# Tuning a minibinder against a bacterial DUF4332 protein

The target was a bacterial DUF4332 domain-containing protein: MASTVSVKELKGVSDEIAEKLKAKGISNNLDYLEASKTPADRKSLASDLGIELDLVLEIANRADLSRLHGIAGVYSDLLENAGVDTVKELARRNAENLFAKLAEVNTALQLTTRPISQELVSDIIEQAKSLPATLEY

The starting design was a 75-residue minibinder: SKKELEKRIKEIDRLVNLLGYMFFYGVYYFLKELKEKFGSKVSDKEVEEMAYALWDEFMPKLQPIAKKFKEELKQ

A model of the two together, with the target as the first chain:
Amino acid sequence: MASTVSVKELKGVSDEIAEKLKAKGISNNLDYLEASKTPADRKSLASDLGIELDLVLEIANRADLSRLHGIAGVYSDLLENAGVDTVKELARRNAENLFAKLAEVNTALQLTTRPISQELVSDIIEQAKSLPATLEY
Amino acid sequence: SKKELEKRIKEIDRLVNLLGYMFFYGVYYFLKELKEKFGSKVSDKEVEEMAYALWDEFMPKLQPIAKKFKEELKQ
Repeated sequence: MASTVSVKELKGVSDEIAEKLKAKGISNNLDYLEASKTPADRKSLASDLGIELDLVLEIANRADLSRLHGIAGVYSDLLENAGVDTVKELARRNAENLFAKLAEVNTALQLTTRPISQELVSDIIEQAKSLPATLEY
Repeated sequence: SKKELEKRIKEIDRLVNLLGYMFFYGVYYFLKELKEKFGSKVSDKEVEEMAYALWDEFMPKLQPIAKKFKEELKQ
């Protein structure tokens, strides 16, 4: 169900950050989500990585979205520009409204080589509804 | 300069893609309206397939036009 990607694929993870994550046994998005699960975990991780707490959360949000099958980094960028940062937020969106918003964003930004399909938007919303919650606040 | 030529060529490509997206979504929403008003047997998947089919036909027709403008820039 959940997709697994290397932490190197996550937006905001530099080579330096990737090496530090590897040293902590954090190799993929699911590992990162577990390591950043609670506010205390995120503060500890920010200190260990030498980065801002906001960046730790941004990487966590991208790790969360990367659990979706069929989502390349460019689609995560589109979702973020459409105001969808997490799987939980995606699960609550109306497919027609989100498709229209993504069409607007991608027409302006031209992030994909083909227009994003309604079928994909509907599919990732349904995937999002079936994925368990991860991050705590 | 070669750098300026590359910039101009990329802008032509950007404009082609912009027109392509406008065409696709214009067709998509037009077909959705026809489906909703007149075509109860047409599925949402079929609407999308028709929009992509038209896009697949449309985009190649833009390439010779774009090429003509790009070649003019190189002269």

The site centered on a target loop running from Q110 to S117, with helical residues F99, A103, N106 and T107 on one side and Q118 and E119 on the other. Every residue named here with a number above 75 is the target's, and the rest are the binder's.

The binder's first helix laid Y21, F24, Y25, Y28 and Y29 across this surface. From the second helix, Y52 and W55 rested against target R114 and P115, D56 formed a salt bridge with R114, and E48 hydrogen-bonded to the backbone of Q118 and E119.

Every structure and binding outcome here was computed, not measured. A script chose the replacements and applied each set to the best design so far, called the template.

## 1. Position 60

Replacing P with A at position 60 gave a variant predicted to outperform the starting design, and it became the template. Neither residue made lasting contact with the target, so the interface does not explain the gain. Proline lacks the backbone NH that a helix uses for hydrogen bonding, and alanine may have steadied the second helix.

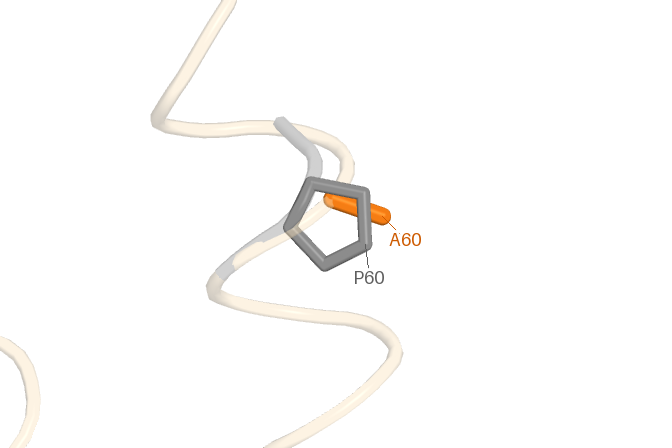
P to A at position 60, with the old side chain gray and the new one orange; target residues, blue in close-ups, are too distant to appear. Here and below, any dashes link polar atoms that lie close in one sampled model; a bond that most other predictions lack is treated as absent in the text.

## 2. Positions 17 and 18

When N to L at position 17 and L to Y at position 18 were introduced, predicted binding was essentially unchanged, so the template stayed. In the first helix, L17 traded a hydrogen bond to target Q110 for packing, while Y18 settled against T107, which leucine had only grazed. Nearby Y21 gained hydrogen bonds to N106 and T112, with no evident net benefit.

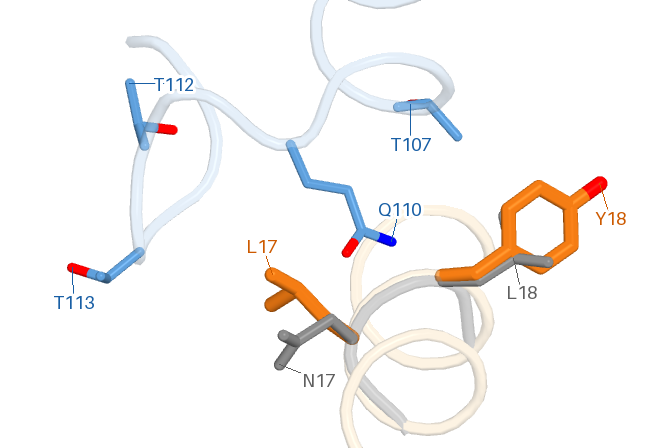
N to L at position 17 and L to Y at position 18, beside target T107 and Q110.

## 3. Positions 29, 52 and 64

Together, Y to F at position 29, Y to F at position 52 and P to A at position 64 were computed to be strongly unfavorable. Both phenylalanines kept their packing, but F52 had no hydroxyl to bond with the backbone of target P115 and S117. Position 64 remained off the interface. Those lost bonds were the most visible cost, though any of the three replacements could have caused the drop.

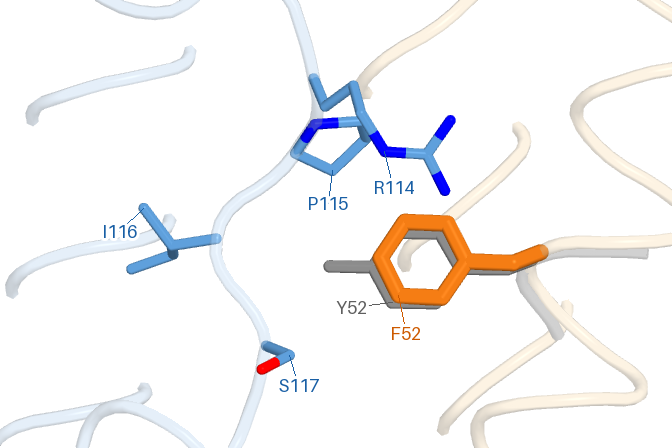
Y to F at position 52, with target R114 through S117.

## 4. Positions 17, 21 and 24

With N to Y at position 17, Y to N at position 21 and F to W at position 24, the binder was expected to bind far less avidly. In the template, N17 hydrogen-bonded to target Q110, F24 touched P115, and Y21 lay among N106, T107, Q110 and P115. The variant could not be placed reliably. Shrinking the central ring while enlarging its neighbors may have spoiled the fit.

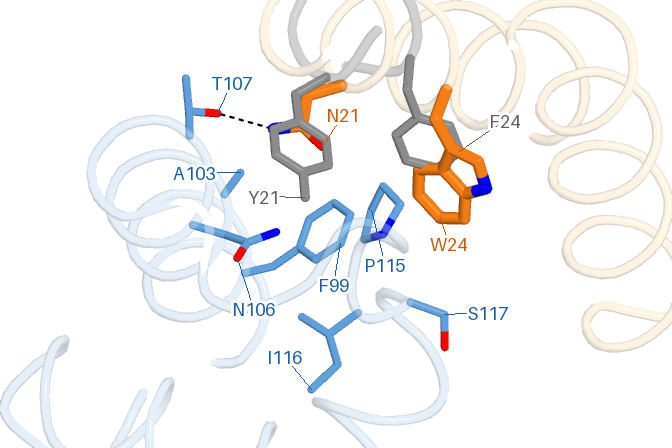
Y to N at position 21 and F to W at position 24, near target N106, T107 and P115.

## 5. Positions 18, 28 and 52

The set of L to E at position 18, Y to R at position 28 and Y to R at position 52 fell far below the template in predicted binding. No dependable complex emerged. Y28 had covered target F99 and Q118, and Y52 had gripped the loop, so flexible, charged arginines were plausibly poor substitutes, especially beside the positive R114.

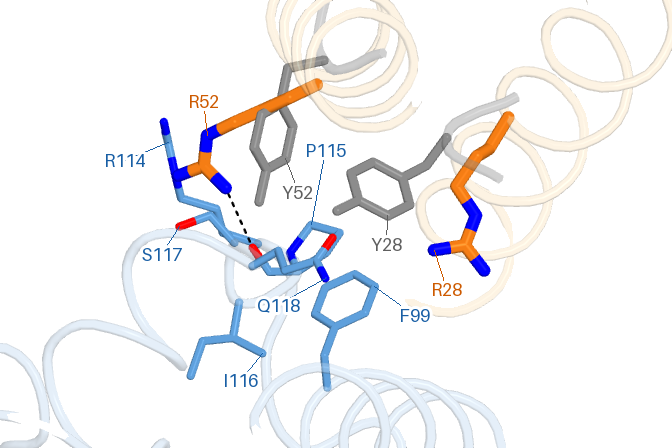
Y to R at positions 28 and 52, near target F99, R114, P115 and Q118.

## 6. Position 21

When Y to L at position 21 was introduced alone, predicted binding weakened. Leucine still touched target N106, Q110 and P115, but lost T107 and the hydrogen bond to the T112 backbone. Elsewhere, Y25 lost its bond to the I116 backbone, and a new salt bridge from binder K32 to target E96 did not compensate. Hydrophobicity alone seemed insufficient in a spot that suited tyrosine's reach and polar tip.

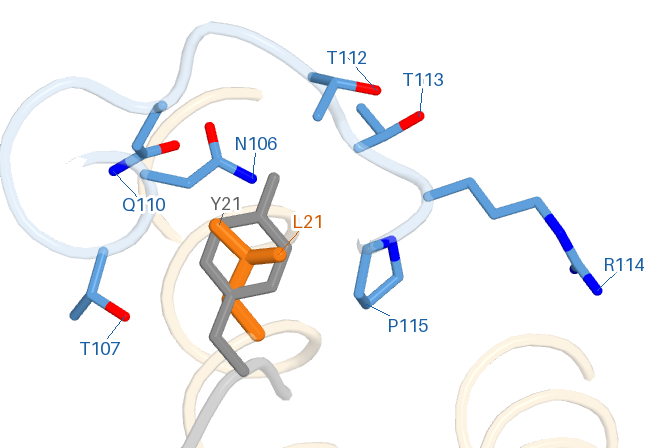
Y to L at position 21, among target N106, T107, Q110, T112 and P115.

## 7. Positions 21, 52 and 55

Combining Y to Q at position 21, Y to M at position 52 and W to Y at position 55 was modelled as unfavorable. Q21 hydrogen-bonded to target N106 and the T112 backbone but gave up the ring's packing. M52 lost the backbone bonds to P115 and S117, and Y55 exchanged contact with R114 for a bond to the T113 backbone. The new polar contacts apparently could not make up for the losses.

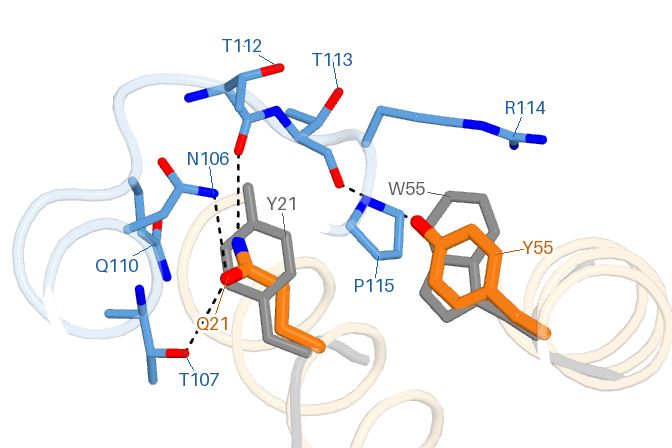
Y to Q at position 21 and W to Y at position 55, with target N106 and T112 through P115.

## 8. Position 17

With only N to L at position 17, the binder was expected to bind much as before, and the template was kept. As in variant 2, packing replaced the hydrogen bond to target Q110, and Y21 gained bonds to N106 and T112. That adjustment therefore did not need Y18, and position 17 seemed to accept either kind of contact.

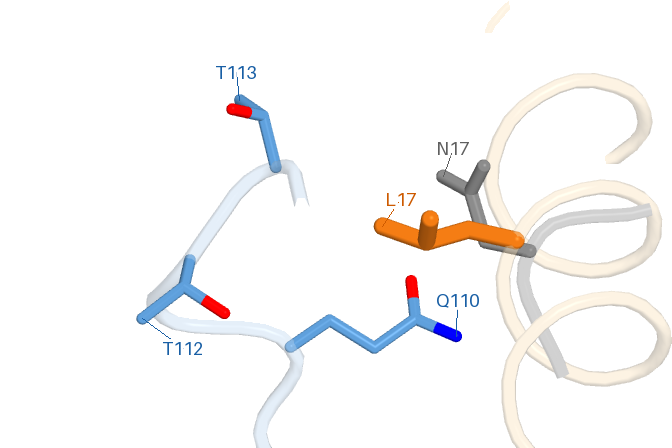
N to L at position 17, beside target Q110, T112 and T113.

## 9. Positions 28, 45 and 48

A variant with Y to F at position 28, K to I at position 45 and E to D at position 48 was predicted to underperform the template badly. F28 kept its contacts with target F99 and Q118, while I45 lost a marginal one with E119. D48 still bonded to S117 but no longer to the backbone of Q118 and E119. Aspartate is one carbon shorter than glutamate, so reach is a plausible, though not isolated, cause.

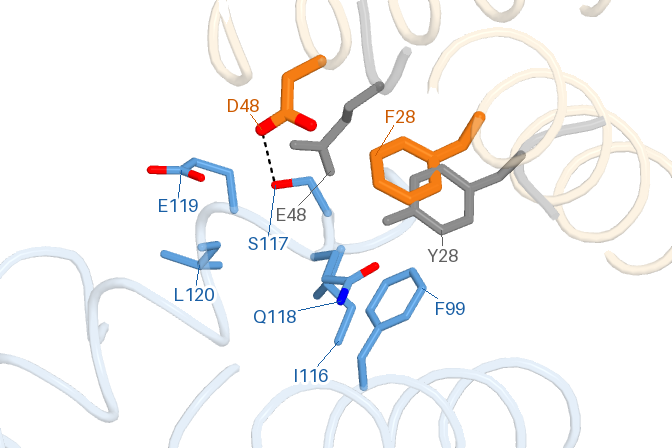
E to D at position 48 and Y to F at position 28, with target F99 and S117 through E119.

## 10. Positions 17, 48 and 52

When N to G at position 17, E to D at position 48 and Y to M at position 52 entered the template, modelled binding weakened. G17 scarcely reached target Q110, and M52 lost the loop backbone bonds and contact with R114. This time D48 held the Q118 and E119 backbone but let go of S117. Y25 also slipped from P115 and I116, suggesting a broadly looser fit.

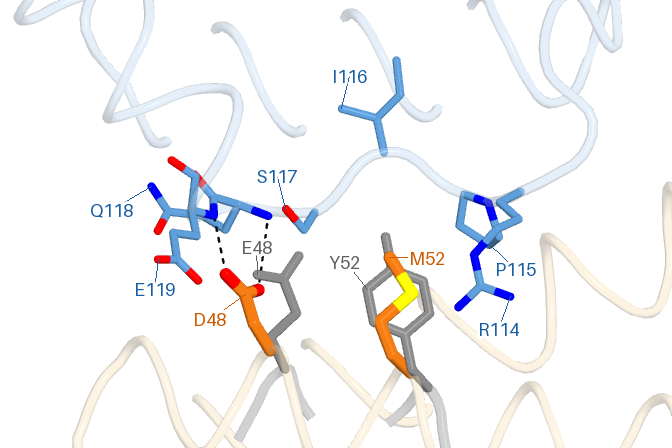
E to D at position 48 and Y to M at position 52, along target R114 through E119.

## 11. Positions 18 and 24

Pairing L to Y at position 18 with F to H at position 24 was computed to be favorable, and both joined the template. Y18 rested on target T107, H24 preserved a ring against P115, and E48 added contact with Q118. Y18 had brought no gain alongside L17 in variant 2, which hints at histidine or the combination, but neither replacement was tested alone.

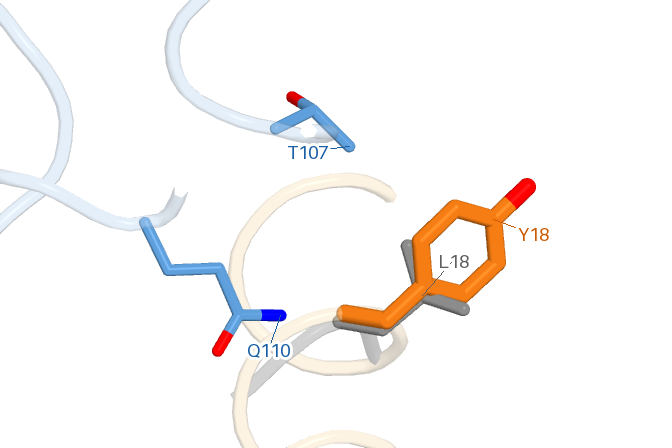
L to Y at position 18, beside target T107 and Q110.

## 12. Positions 48 and 55

With E to Y at position 48 and W to L at position 55, the binder was predicted to hold the target far less tightly. Its placement became uncertain, leaving only the old contacts as a guide. Tyrosine probably could not reproduce the carboxylate's hydrogen bonds around target S117, Q118 and E119, and leucine offered R114 and P115 less surface than tryptophan.

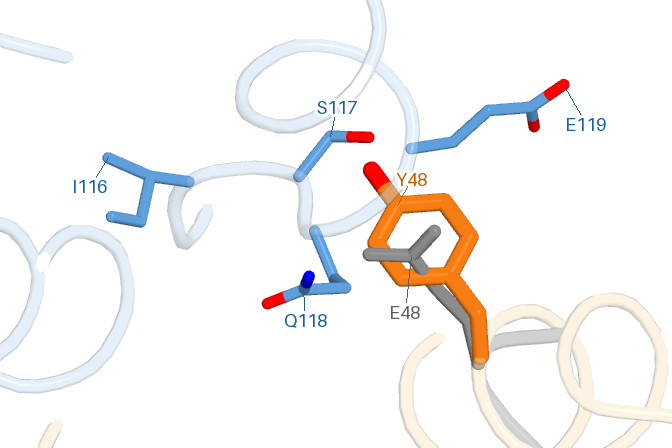
E to Y at position 48, laid onto the template's pose near target I116 through E119.

## 13. Positions 21, 22 and 36

The set of Y to N at position 21, M to Q at position 22 and E to Y at position 36 trailed the template in predicted binding. N21 only brushed the surface that tyrosine had filled, and the salt bridge from D56 to target R114 disappeared. Positions 22 and 36 had little or no target contact before or after, making the lost ring the likeliest cause.

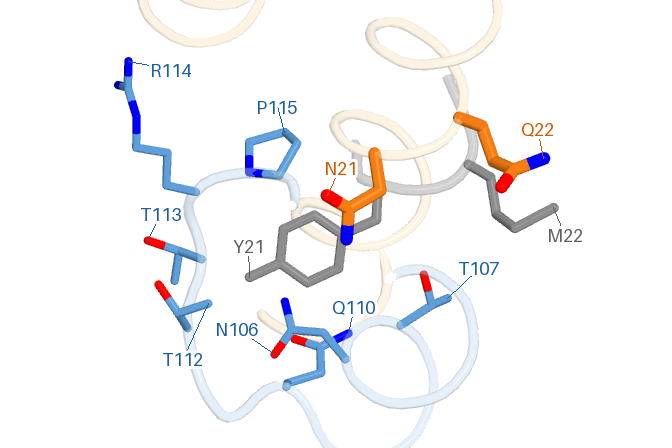
Y to N at position 21 and M to Q at position 22, near target T107, T113 and P115.

## 14. Positions 14 and 52

When R to M at position 14 and Y to Q at position 52 were introduced, predicted binding fell sharply, with no trustworthy arrangement of the two chains. R14 had made a backbone hydrogen bond with target Q110, while Y52 had lain along the loop and bonded to its backbone. Losing that broad ring contact may have mattered more, but the effects were not separated.

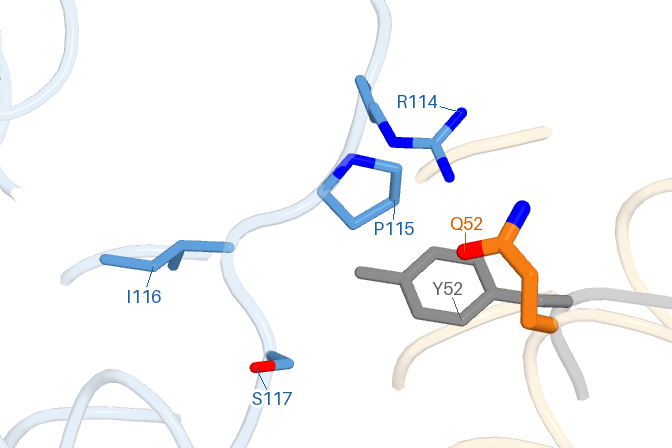
Y to Q at position 52, with target R114 through S117.

## 15. Positions 48 and 55

E to D at position 48 together with W to Y at position 55 was modelled as highly unfavorable. D48 retained only the bond to the target E119 backbone and remained near that residue's negative charge. Y55 touched P115 but lost R114. Both replacements were chemically conservative, yet the smaller side chains seemed unable to span the same surface.

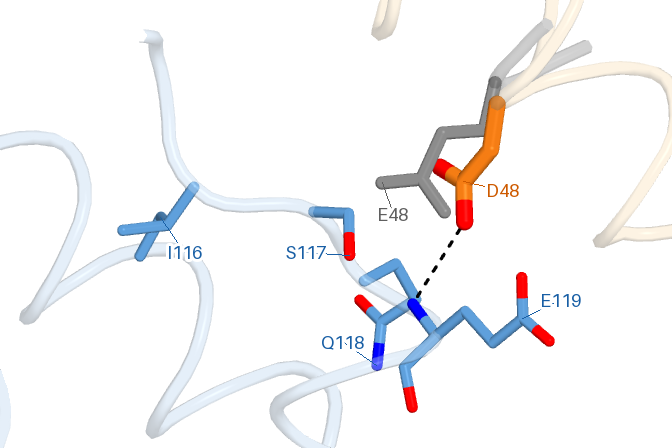
E to D at position 48, beside target I116 through E119.

## 16. Positions 14, 21 and 52

With R to N at position 14, Y to A at position 21 and Y to Q at position 52, much weaker binding was expected. The variant had no convincing docked position. It lacked both tyrosines that had flanked target P115 and bonded to the loop backbone, which probably cost each binder helix an anchor.

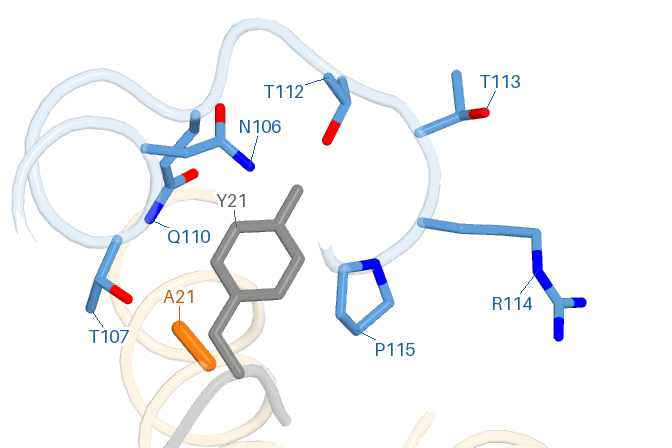
Y to A at position 21, laid onto the template's pose near target N106, T112 and P115.

## 17. Positions 17, 22 and 52

A variant with N to L at position 17, M to Q at position 22 and Y to F at position 52 was predicted to outperform the template, and replaced it. L17 leaned on target Q110, Q22 stayed peripheral, and F52 kept the ring's packing without its hydrogen bonds. Y21 gained bonds to T112 and the R114 backbone, though no single replacement can be credited.

The hydroxyl at position 52 was thus dispensable in this setting. That shifts suspicion in variant 3 toward positions 29 and 64, although the template had changed in between.

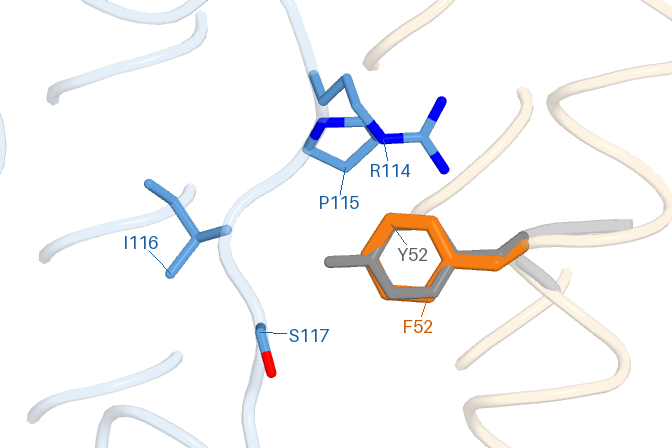
Y to F at position 52, against target R114, P115 and S117.

## 18. Position 29

When Y to M at position 29 was introduced, predicted binding was greatly weakened. Y29 had rested against target F99, and with methionine the binder could no longer be positioned with confidence. This lone replacement suggests that a flexible hydrophobic chain could not stand in for tyrosine, even where the ring had just one partner.

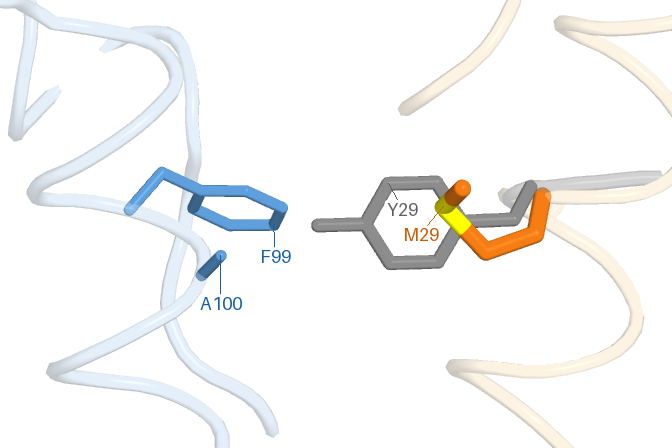
Y to M at position 29, laid onto the template's pose beside target F99 and A100.

## The final design

Variant 17 was the best overall: SKKELEKRIKEIDRLVLYLGYQFHYGVYYFLKELKEKFGSKVSDKEVEEMAFALWDEFMAKLQPIAKKFKEELKQ

It carried L17, Y18, Q22, H24, F52 and A60. Its complex was modelled with confidence, and its predicted binding was far better than that of the starting design.

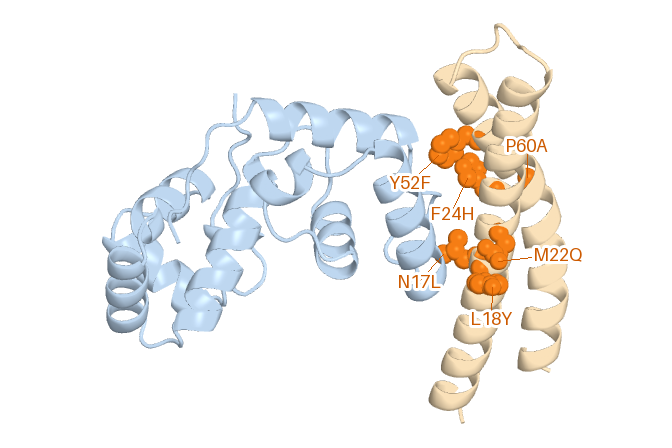
The final complex, with the target pale blue, the binder pale orange and side chains that differ from the start as orange spheres.

## What this target wants

The predictions favor rings around target P115 and F99. The clearest evidence was for binder Y21, which combined packing with hydrogen bonds to the loop, and Y29 against F99, since single replacements at both lowered predicted binding. Position 52 could take tyrosine or phenylalanine, whereas every variant without a ring there fared worse.

The predictions also favor glutamate at position 48, long enough to reach both target S117 and the backbone beyond it, and tryptophan at 55, spanning R114 and P115. Both preferences rest on combined replacements, as does the case for Y28. Y25 and the salt-bridging D56 contributed contacts but were never varied.

There was more freedom at positions 17, 18 and 22, histidine was accepted at 24, and alanine was preferred to proline at 60. The changes to avoid are trading the central rings for small, flexible or charged side chains, and shortening or removing the acid at position 48.